# Fitting a Nanobody to Bacterial Thioredoxin

How can a binder cover nonpolar side chains while accommodating the charges beside them? This site on bacterial thioredoxin mixes isoleucine, leucine and phenylalanine with lysine and glutamates. Burying hydrocarbon is generally favorable, but stripping water from a charge is costly unless a partner replaces it.

Target sequence: MAVVEITKNNIQEIVESNNMIILDFWATWCAPCRRFAPIFESVAAKHPDVIFGKIDTEAEVELADKFQIKSIPTLMIIKESDIIFSQPGALPEEIFEQIVVKAKEIDMEEVRRENS

Starting nanobody: EVQLVESGGGVVQPGRSLRLSCAASGFTFSIYAMHWVRQAPGKGLEWIGNIGAVGVRNYNPSLKSLVTISRDDSTNTLYLQMNSLRAEDTAIYYCARDRYILAVPGRDIDGLASWGKGTLVTVSS

In silico complex, binder last:
């Protein structure tokens, strides 16, 4: 399955319709972003039950501002409408996949109780 | 209730090593990034480093050769190993939980939500 393009026009539906989504904030001028793209795609192929989306920060300035993106690439995980992971910089594939696997296993009711 | 309790501080001679512990309770320790921060007398907070839920470590470059951070998720314990201690390492050492659940975090102490009371380390000849 191809990685989904996320814009201000579809992000609300995607977040509301999916238990977990993983976001790559990027731009074409960003060499580290271009090096991370194949890693993002490889992990996405292994996890078809999770939405992997890319946000072009040049095209989606307002969206990047709302997520407080300070640098790219930035990798973000939203689970049950909460941001549970946000990390500037690219990750090695093995580390990124371990994070995805662990994120799938989180009980969000318990997390919310622990942070309330 | 989130609780972080540091231990292992005390008076040590220069050149010696010391291992600090941070016992965590009241939250799911295994999914949070954890940090060590210190405050020398009369100085501001200095970030030492962190360890993410999947074991990725990041360190303050000025301290990288002197410290090692580890965690044991089976005992909900965070550790700081300090080697070749110097008088300038005299400080209160704090552990802190990151506000992000699964993180390979940078050195952003502004995101630290819960802090321990600290443990004093005095390096004195």
């Amino acid at each position: 399955m191809a990685v989904v393009e996320i814009t201000k026009n579809n992000i609300q539906e995607i977040v509301e319709s999916n238990n977990m989504i993983i976001l790559d904030f990027w731009a074409t001028w960003c060499a580290p972003c271009r090096r991370f793209a194949p890693i993002f795609e490889s992990v996405a192929a292994k996890h078809p039950d999770v939405i992997f989306g890319k946000i072009d920060t040049e095209a989606e300035v307002e969206l990047a501002d709302k997520f407080q993106i300070k640098s790219i690439p930035t990798l973000m995980i939203i689970k049950e409408s909460d941001i549970i992971f946000s990390q500037p910089g690219a990750l090695p594939e093995e580390i990124f996949e371990q994070i995805v696997v662990k994120a799938k296993e989180i009980d969000m009711e318990e997390v919310r109780r622990e942070n309330s | 209730e989130v609780q972080l309790v540091e231990s292992g501080g005390g008076v040590v001679q220069p050149g010696r090593s010391l291992r600090l512990s941070c016992a965590a309770s009241g939250f799911t320790f295994s999914i949070y990034a954890m940090h060590w921060v210190r405050q020398a007398p009369g100085k501001g907070l200095e970030w030492i480093g962190n360890i993410g839920a999947v074991g990725v470590r990041n360190y303050n470059p000025s301290l990288k050769s002197l410290v090692t951070i580890s965690r044991d998720d089976s005992t909900n314990t965070l550790y700081l190993q300090m080697n070749s201690l110097r008088a300038e390492d005299t400080a209160i050492y704090y552990c802190a939980r990151d506000r992000y659940i699964l993180a390979v975090p940078g050195r952003d102490i502004d995101g630290l939500a819960s802090w321990g009371k600290g443990t004093l380390v005095t390096v004195s000849s």

Every structure here is a computed model, and every statement about binding is a prediction drawn from it rather than a measurement. Each round mutates the baseline, the best design so far, within its binding loops, CDR1, CDR2 and CDR3. Numbering runs sequentially along each chain.

## Round 1: I31R, A103W, P105N

What happens when I31R in CDR1 joins A103W and P105N in CDR3?

Prediction: Binding is essentially unchanged, and the baseline stays. Arg31 trades contact with target Ile106 for packing against Val111 and salt bridges to Glu110 and Glu114. Trp103 only grazes the target, Asn105 makes no lasting contact, and binder Ser30 loses its hydrogen bond to target Lys102. Gains and losses may cancel.

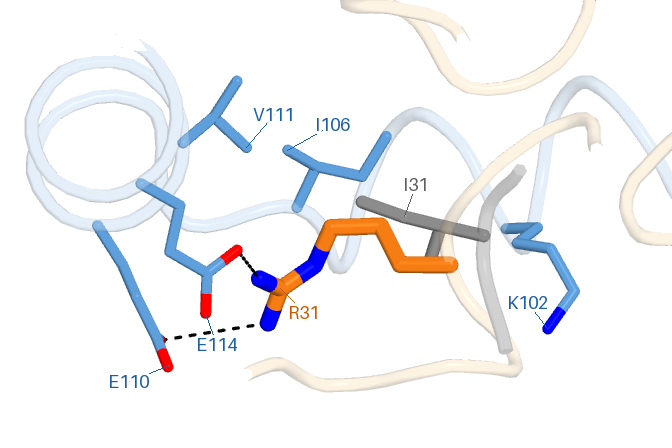
I31R, old side chain gray and new orange, with target Lys102, Ile106, Glu110, Val111 and Glu114 in blue. In every panel, a dashed line is a polar contact in that particular model; some don't hold up in repeat predictions, and the text doesn't count them.

## Round 2: I31L

Does I31L, a swap between isomers, matter?

Prediction: Affinity is lower. Binder Ile31 rests against target Ile106, whereas the leucine variant cannot be placed reliably. Both residues are nonpolar, so shape may be responsible.

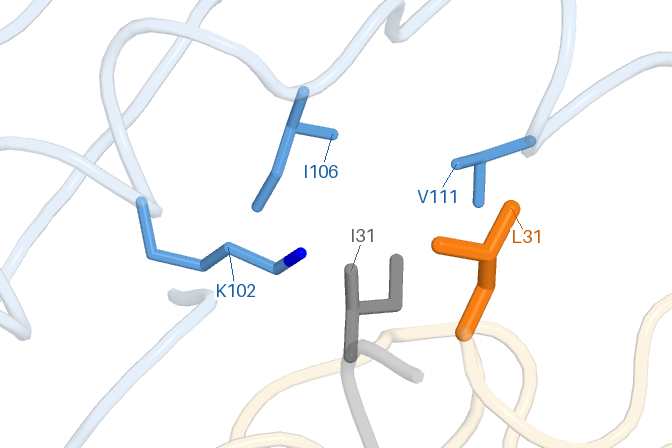
I31L with target Lys102, Ile106 and Val111.

## Round 3: I101L, P105Y, A113D

How does CDR3 respond to I101L, P105Y and A113D?

Prediction: Affinity rises sharply, and all three mutations enter the baseline. Leu101 keeps the backbone hydrogen bond to target Ile84 and the packing against Ile84 and Val111, while adding Ile106. Where proline only brushes target Gln87, Tyr105 makes a backbone hydrogen bond and lies against both Gln87 and Leu91. Asp113 has no stable contact.

Binder Leu102 loses its backbone bond to target Ile84 but, along with binder Val104, reaches target Ile99. Broader nonpolar burial plausibly helps, though no single mutation can take the credit.

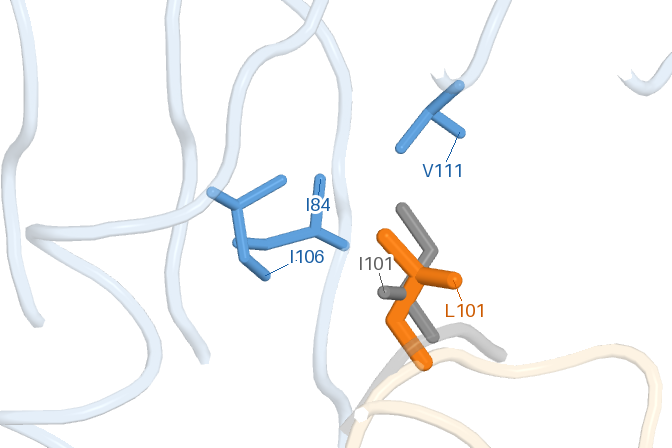
I101L with target Ile84, Ile106 and Val111.

## Round 4: A53E

What does a negative charge in CDR2, through A53E, do?

Prediction: Binding is greatly reduced. Binder Ala53 sits against target Lys102, so a salt bridge might seem likely, yet no dependable pose emerges. Glutamate may simply be too large.

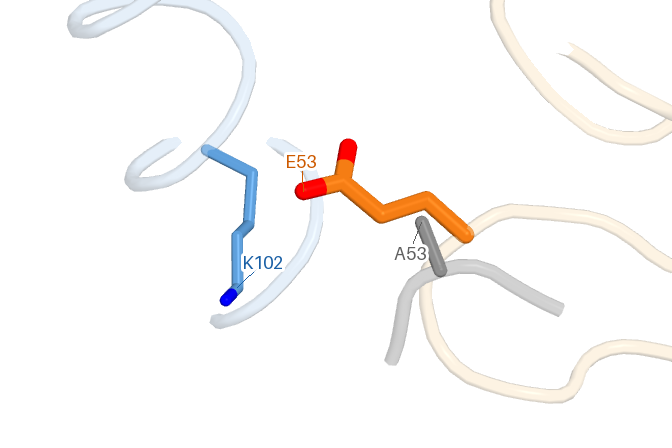
A53E with target Lys102.

## Round 5: G26L, A103G, Y105F

Where does G26L in CDR1, combined with A103G and Y105F in CDR3, land?

Prediction: The variant scores below the baseline. Binder positions 26 and 103 still only skim target Glu114 and Gln87, respectively. Phe105, lacking the hydroxyl, retains the backbone bond to target Gln87 and contact with Leu91, but stops packing against Gln87. This round cannot separate the three effects.

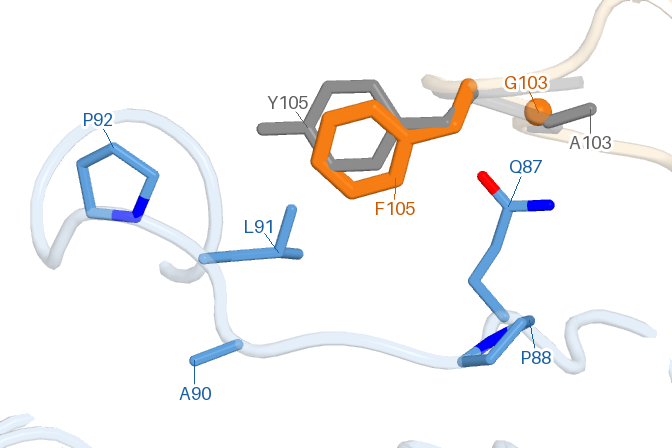
Y105F and A103G with target Gln87, Pro88, Ala90, Leu91 and Pro92.

## Round 6: G26H

And if G26H puts a ring on that CDR1 glycine?

Prediction: Affinity holds about level, and the baseline stays. Histidine, like glycine, scarcely reaches target Glu114, suggesting a peripheral position.

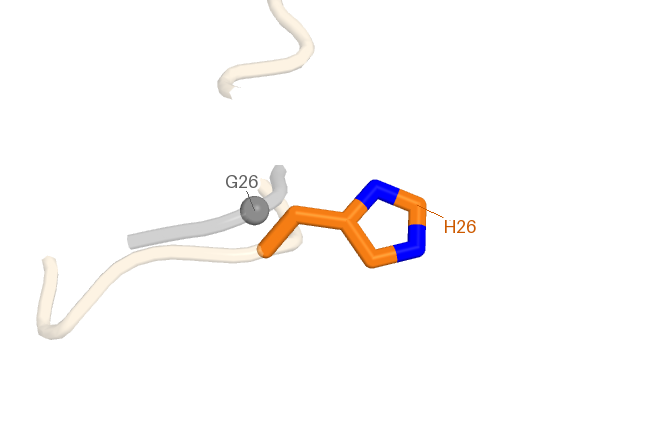
G26H, with no target residue near enough to draw.

## Round 7: S30L

What follows when S30L makes CDR1 more nonpolar?

Prediction: Affinity falls steeply. Binder Ser30 lightly touches target Lys102, and the leucine variant finds no convincing placement. A small polar residue probably fits beside this lysine more easily than bulky hydrocarbon.

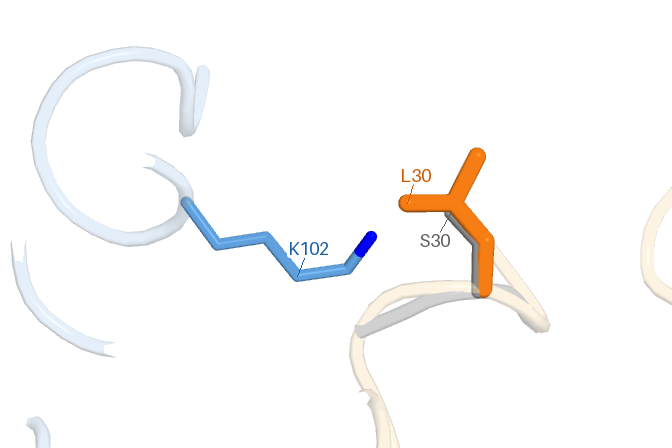
S30L, laid onto the baseline's pose, with target Lys102.

## Round 8: T28S, I31V, V54E

How do T28S and I31V in CDR1 fare alongside V54E in CDR2?

Prediction: Together they score far below the baseline. Ser28 keeps its hydrogen bonds to target Glu114 and adds Glu110, while Val31 still meets target Ile106. Glu54, however, loses valine's packing against target Gln98 and Ile99, and binder Ala53 and Val56 lose their packing too. Charge on a nonpolar patch is a plausible cause, though V54E is not isolated.

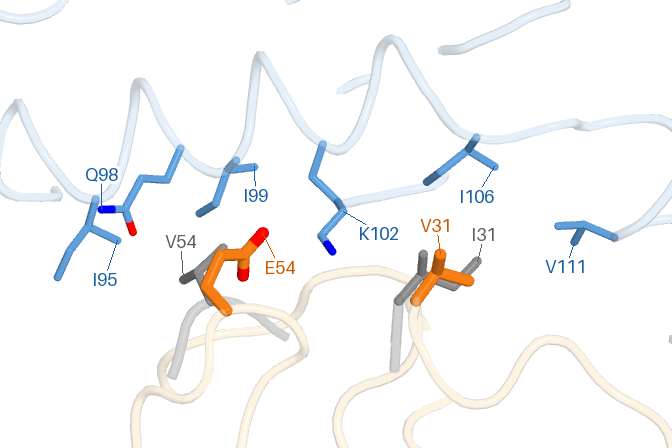
V54E and I31V with target Ile95, Gln98, Ile99, Lys102, Ile106 and Val111.

## Round 9: F27R

Does F27R, exchanging a CDR1 ring for a positive charge, shift the balance?

Prediction: Binding is about the same, so Phe27 stays. Phenylalanine grazes target Glu114, whereas arginine makes a backbone hydrogen bond there and a salt bridge to Glu110. Binder Thr28 meanwhile loses its backbone bond to target Glu114, which may offset the gain.

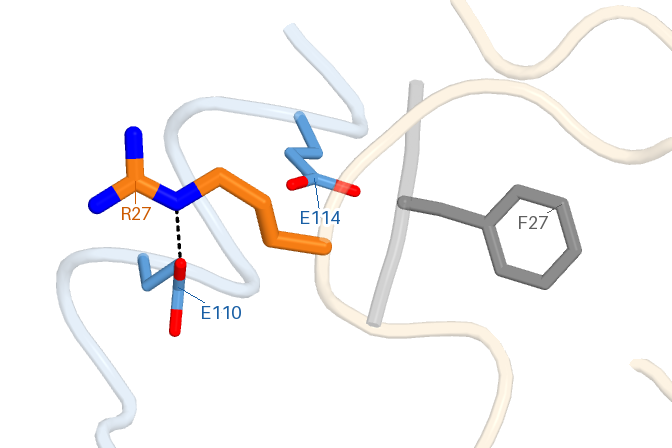
F27R with target Glu110 and Glu114.

## Round 10: V54H, L101Y, V104T

What comes of V54H in CDR2 with L101Y and V104T in CDR3?

Prediction: Affinity is much lower, with no reliable pose. In the baseline, Val54 covers target Gln98 and Ile99; Leu101 covers Ile84, Ile106 and Val111; and Val104 covers Phe85, Leu91, Ile95 and Ile99. Added polarity or bulk probably suits these largely nonpolar surfaces poorly, but each mutation's share is unknown.

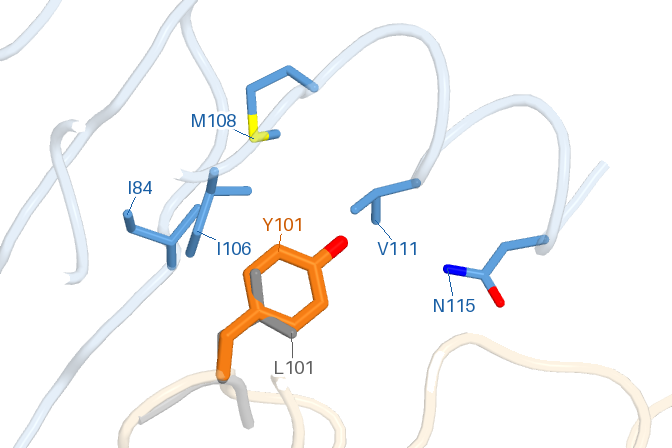
L101Y with target Ile84, Ile106, Met108, Val111 and Asn115.

## Round 11: L102N

What if L102N gives CDR3 an amide of similar size?

Prediction: The mutation is expected to diminish binding severely. Binder Leu102 nestles among target Phe85, Ile99, Lys102, Ala103 and Ile106, while the asparagine variant has no trustworthy placement. An amide there would probably shed water without finding good hydrogen-bond partners.

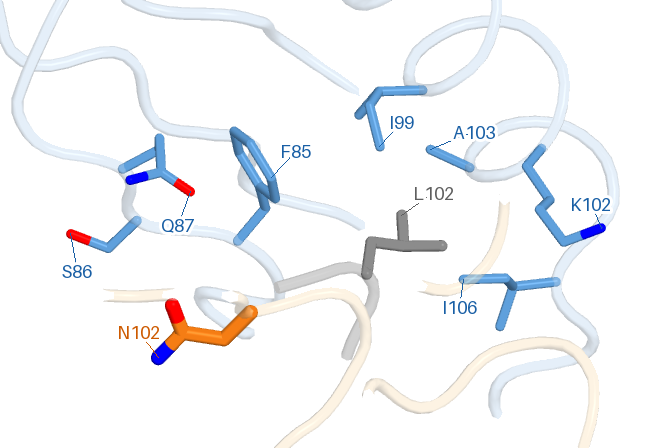
L102N, laid onto the baseline's pose, with target residues including Phe85, Ile99, Lys102, Ala103 and Ile106.

## Round 12: A103G

What does A103G, removing a CDR3 methyl group, do alone?

Prediction: Affinity falls. Either residue hardly touches the target, but neighboring binder Val104 exchanges target Leu91 for Gln87. Glycine may loosen the loop, which could also contribute to the round 5 result.

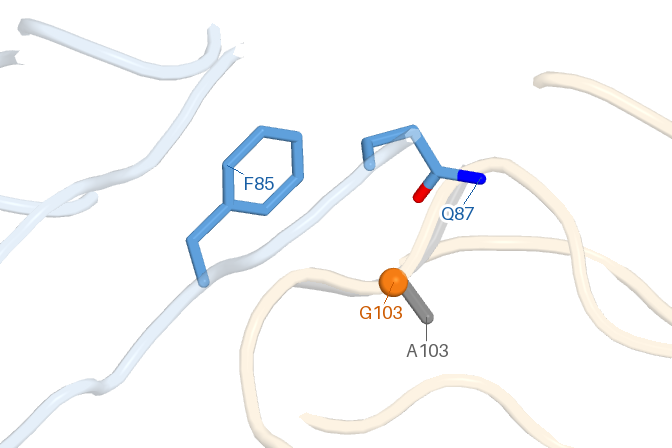
A103G with target Phe85 and Gln87.

## Round 13: A53Q

Does the uncharged A53Q behave differently from A53E?

Prediction: It too scores far below the baseline. Alanine's contact with target Lys102 again gives way to an uncertain pose. The shared outcome points toward size more than charge.

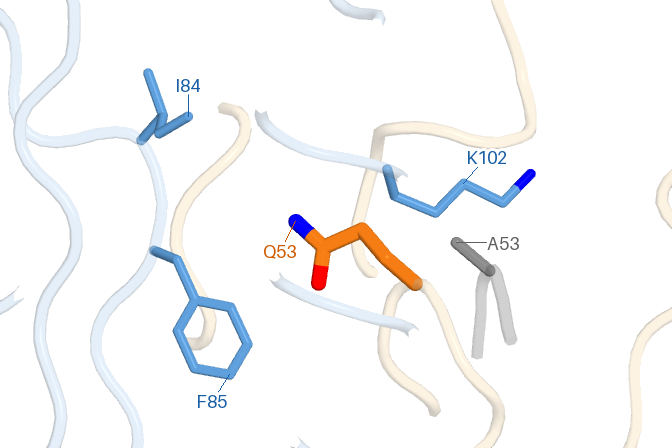
A53Q with target Ile84, Phe85 and Lys102.

## Round 14: A103V

How about a branched side chain in CDR3, through A103V?

Prediction: Binding is improved, and A103V joins the baseline. Alanine brushes target Gln87, while valine has no persistent contact. Binder Ser30 regains its backbone hydrogen bond to target Lys102, although binder Ala53 leaves that lysine and Leu101 loses its bond to target Ile84 and contact with Ile106. These contacts do not explain the gain; valine may favor a useful loop shape.

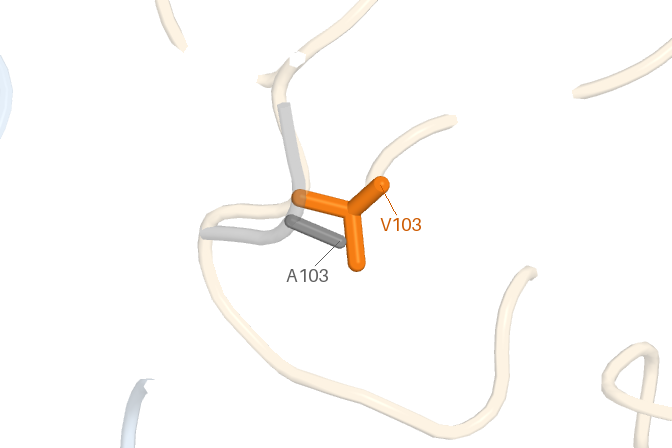
A103V, with no target residue near enough to draw.

## Round 15: Y105I

What results when Y105I makes an aromatic CDR3 position aliphatic?

Prediction: Binding is reduced. Ile105 touches target Gln87 and makes a backbone hydrogen bond to it, but loses tyrosine's contact with Leu91. The ring's reach seems to matter.

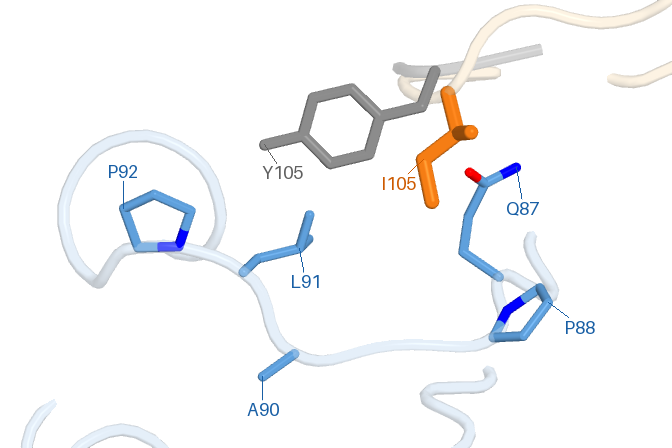
Y105I with target Gln87, Pro88, Ala90, Leu91 and Pro92.

## Round 16: T28D

How does CDR1 respond to the acidic T28D?

Prediction: Affinity drops substantially. Binder Thr28 hydrogen-bonds to target Glu114, whereas aspartate holds no steady contact. Repulsion from target Glu110 and Glu114 is a likely reason, since the neutral serine in round 8 preserves those bonds.

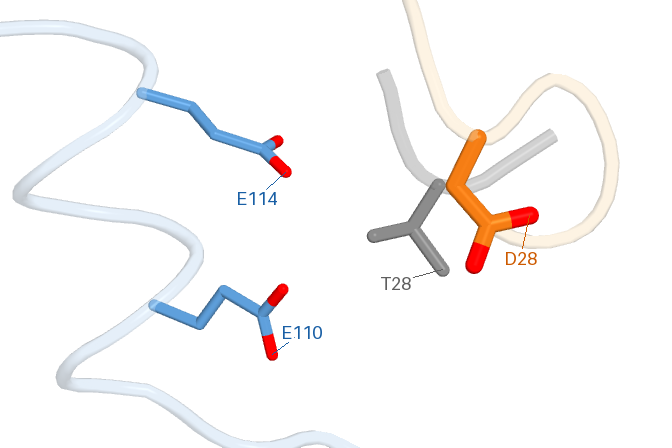
T28D with target Glu110 and Glu114.

## Round 17: Y100R

What is the effect of Y100R, a positive charge in CDR3?

Prediction: Affinity is higher, and Y100R is carried forward. Neither residue contacts the target consistently, though binder Leu101 gains packing against target Val111. The cause is unclear and may be indirect.

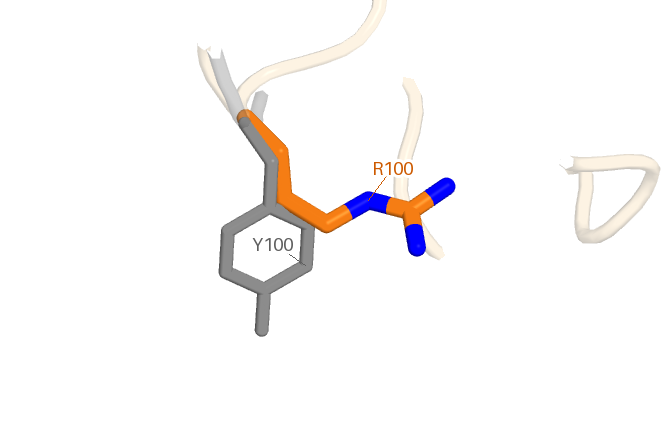
Y100R, with no target residue near enough to draw.

## Round 18: G52L, V54E, L101I

Where do G52L and V54E in CDR2, plus L101I in CDR3, lead?

Prediction: Binding is strongly reduced, and the pose is unresolved. In the baseline, Gly52 has no regular contact, Val54 meets target Gln98 and Ile99, and Leu101 meets target Ile84 and Val111. V54E is again suspect, but crowding at position 52 or altered branching at 101 could contribute.

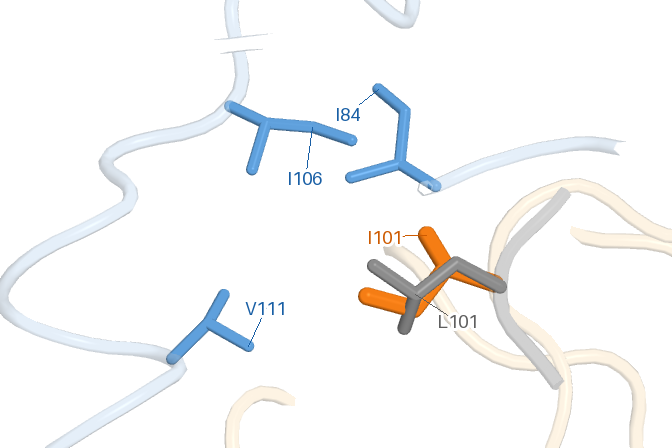
L101I with target Ile84, Ile106 and Val111.

## What does this target want from a binder?

The best design, from round 17, carries Y100R, I101L, A103V, P105Y and A113D. Its predicted affinity is far above that of the starting nanobody, and its interface is modeled with confidence.

Final sequence: EVQLVESGGGVVQPGRSLRLSCAASGFTFSIYAMHWVRQAPGKGLEWIGNIGAVGVRNYNPSLKSLVTISRDDSTNTLYLQMNSLRAEDTAIYYCARDRRLLVVYGRDIDGLDSWGKGTLVTVSS

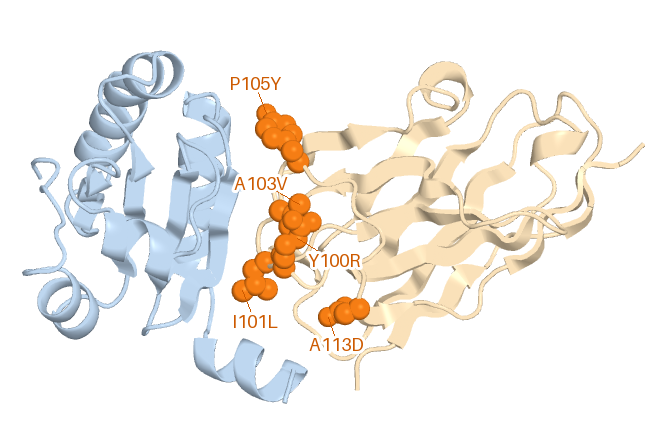
The final complex, target pale blue and binder pale orange, with side chains that differ from the start as orange spheres.

The predictions favor a nonpolar center. Binder Leu101, Leu102 and Val104 cover target strand residues Ile84 and Phe85 and the adjoining helical surface, while an aromatic ring at binder position 105 reaches target Leu91. Binder Val54 and Val56 extend this cover over target Ile99 and Ile95.

At the polar edge, the models favor hydrogen bonds: from binder Thr28 to target Glu114, from Ser30 to target Lys102, and from Tyr32 and Arg97 to target Asn115. In the binder, they also prefer isoleucine over leucine at 31, and they reward Val103 and Arg100 despite the lack of steady contacts.

Variants with extra CDR1 salt bridges show no net predicted gain. The predictions argue against bulk at binder positions 30 and 53, an acid at 28, glycine at 103, and polar replacements at 102 and probably 54.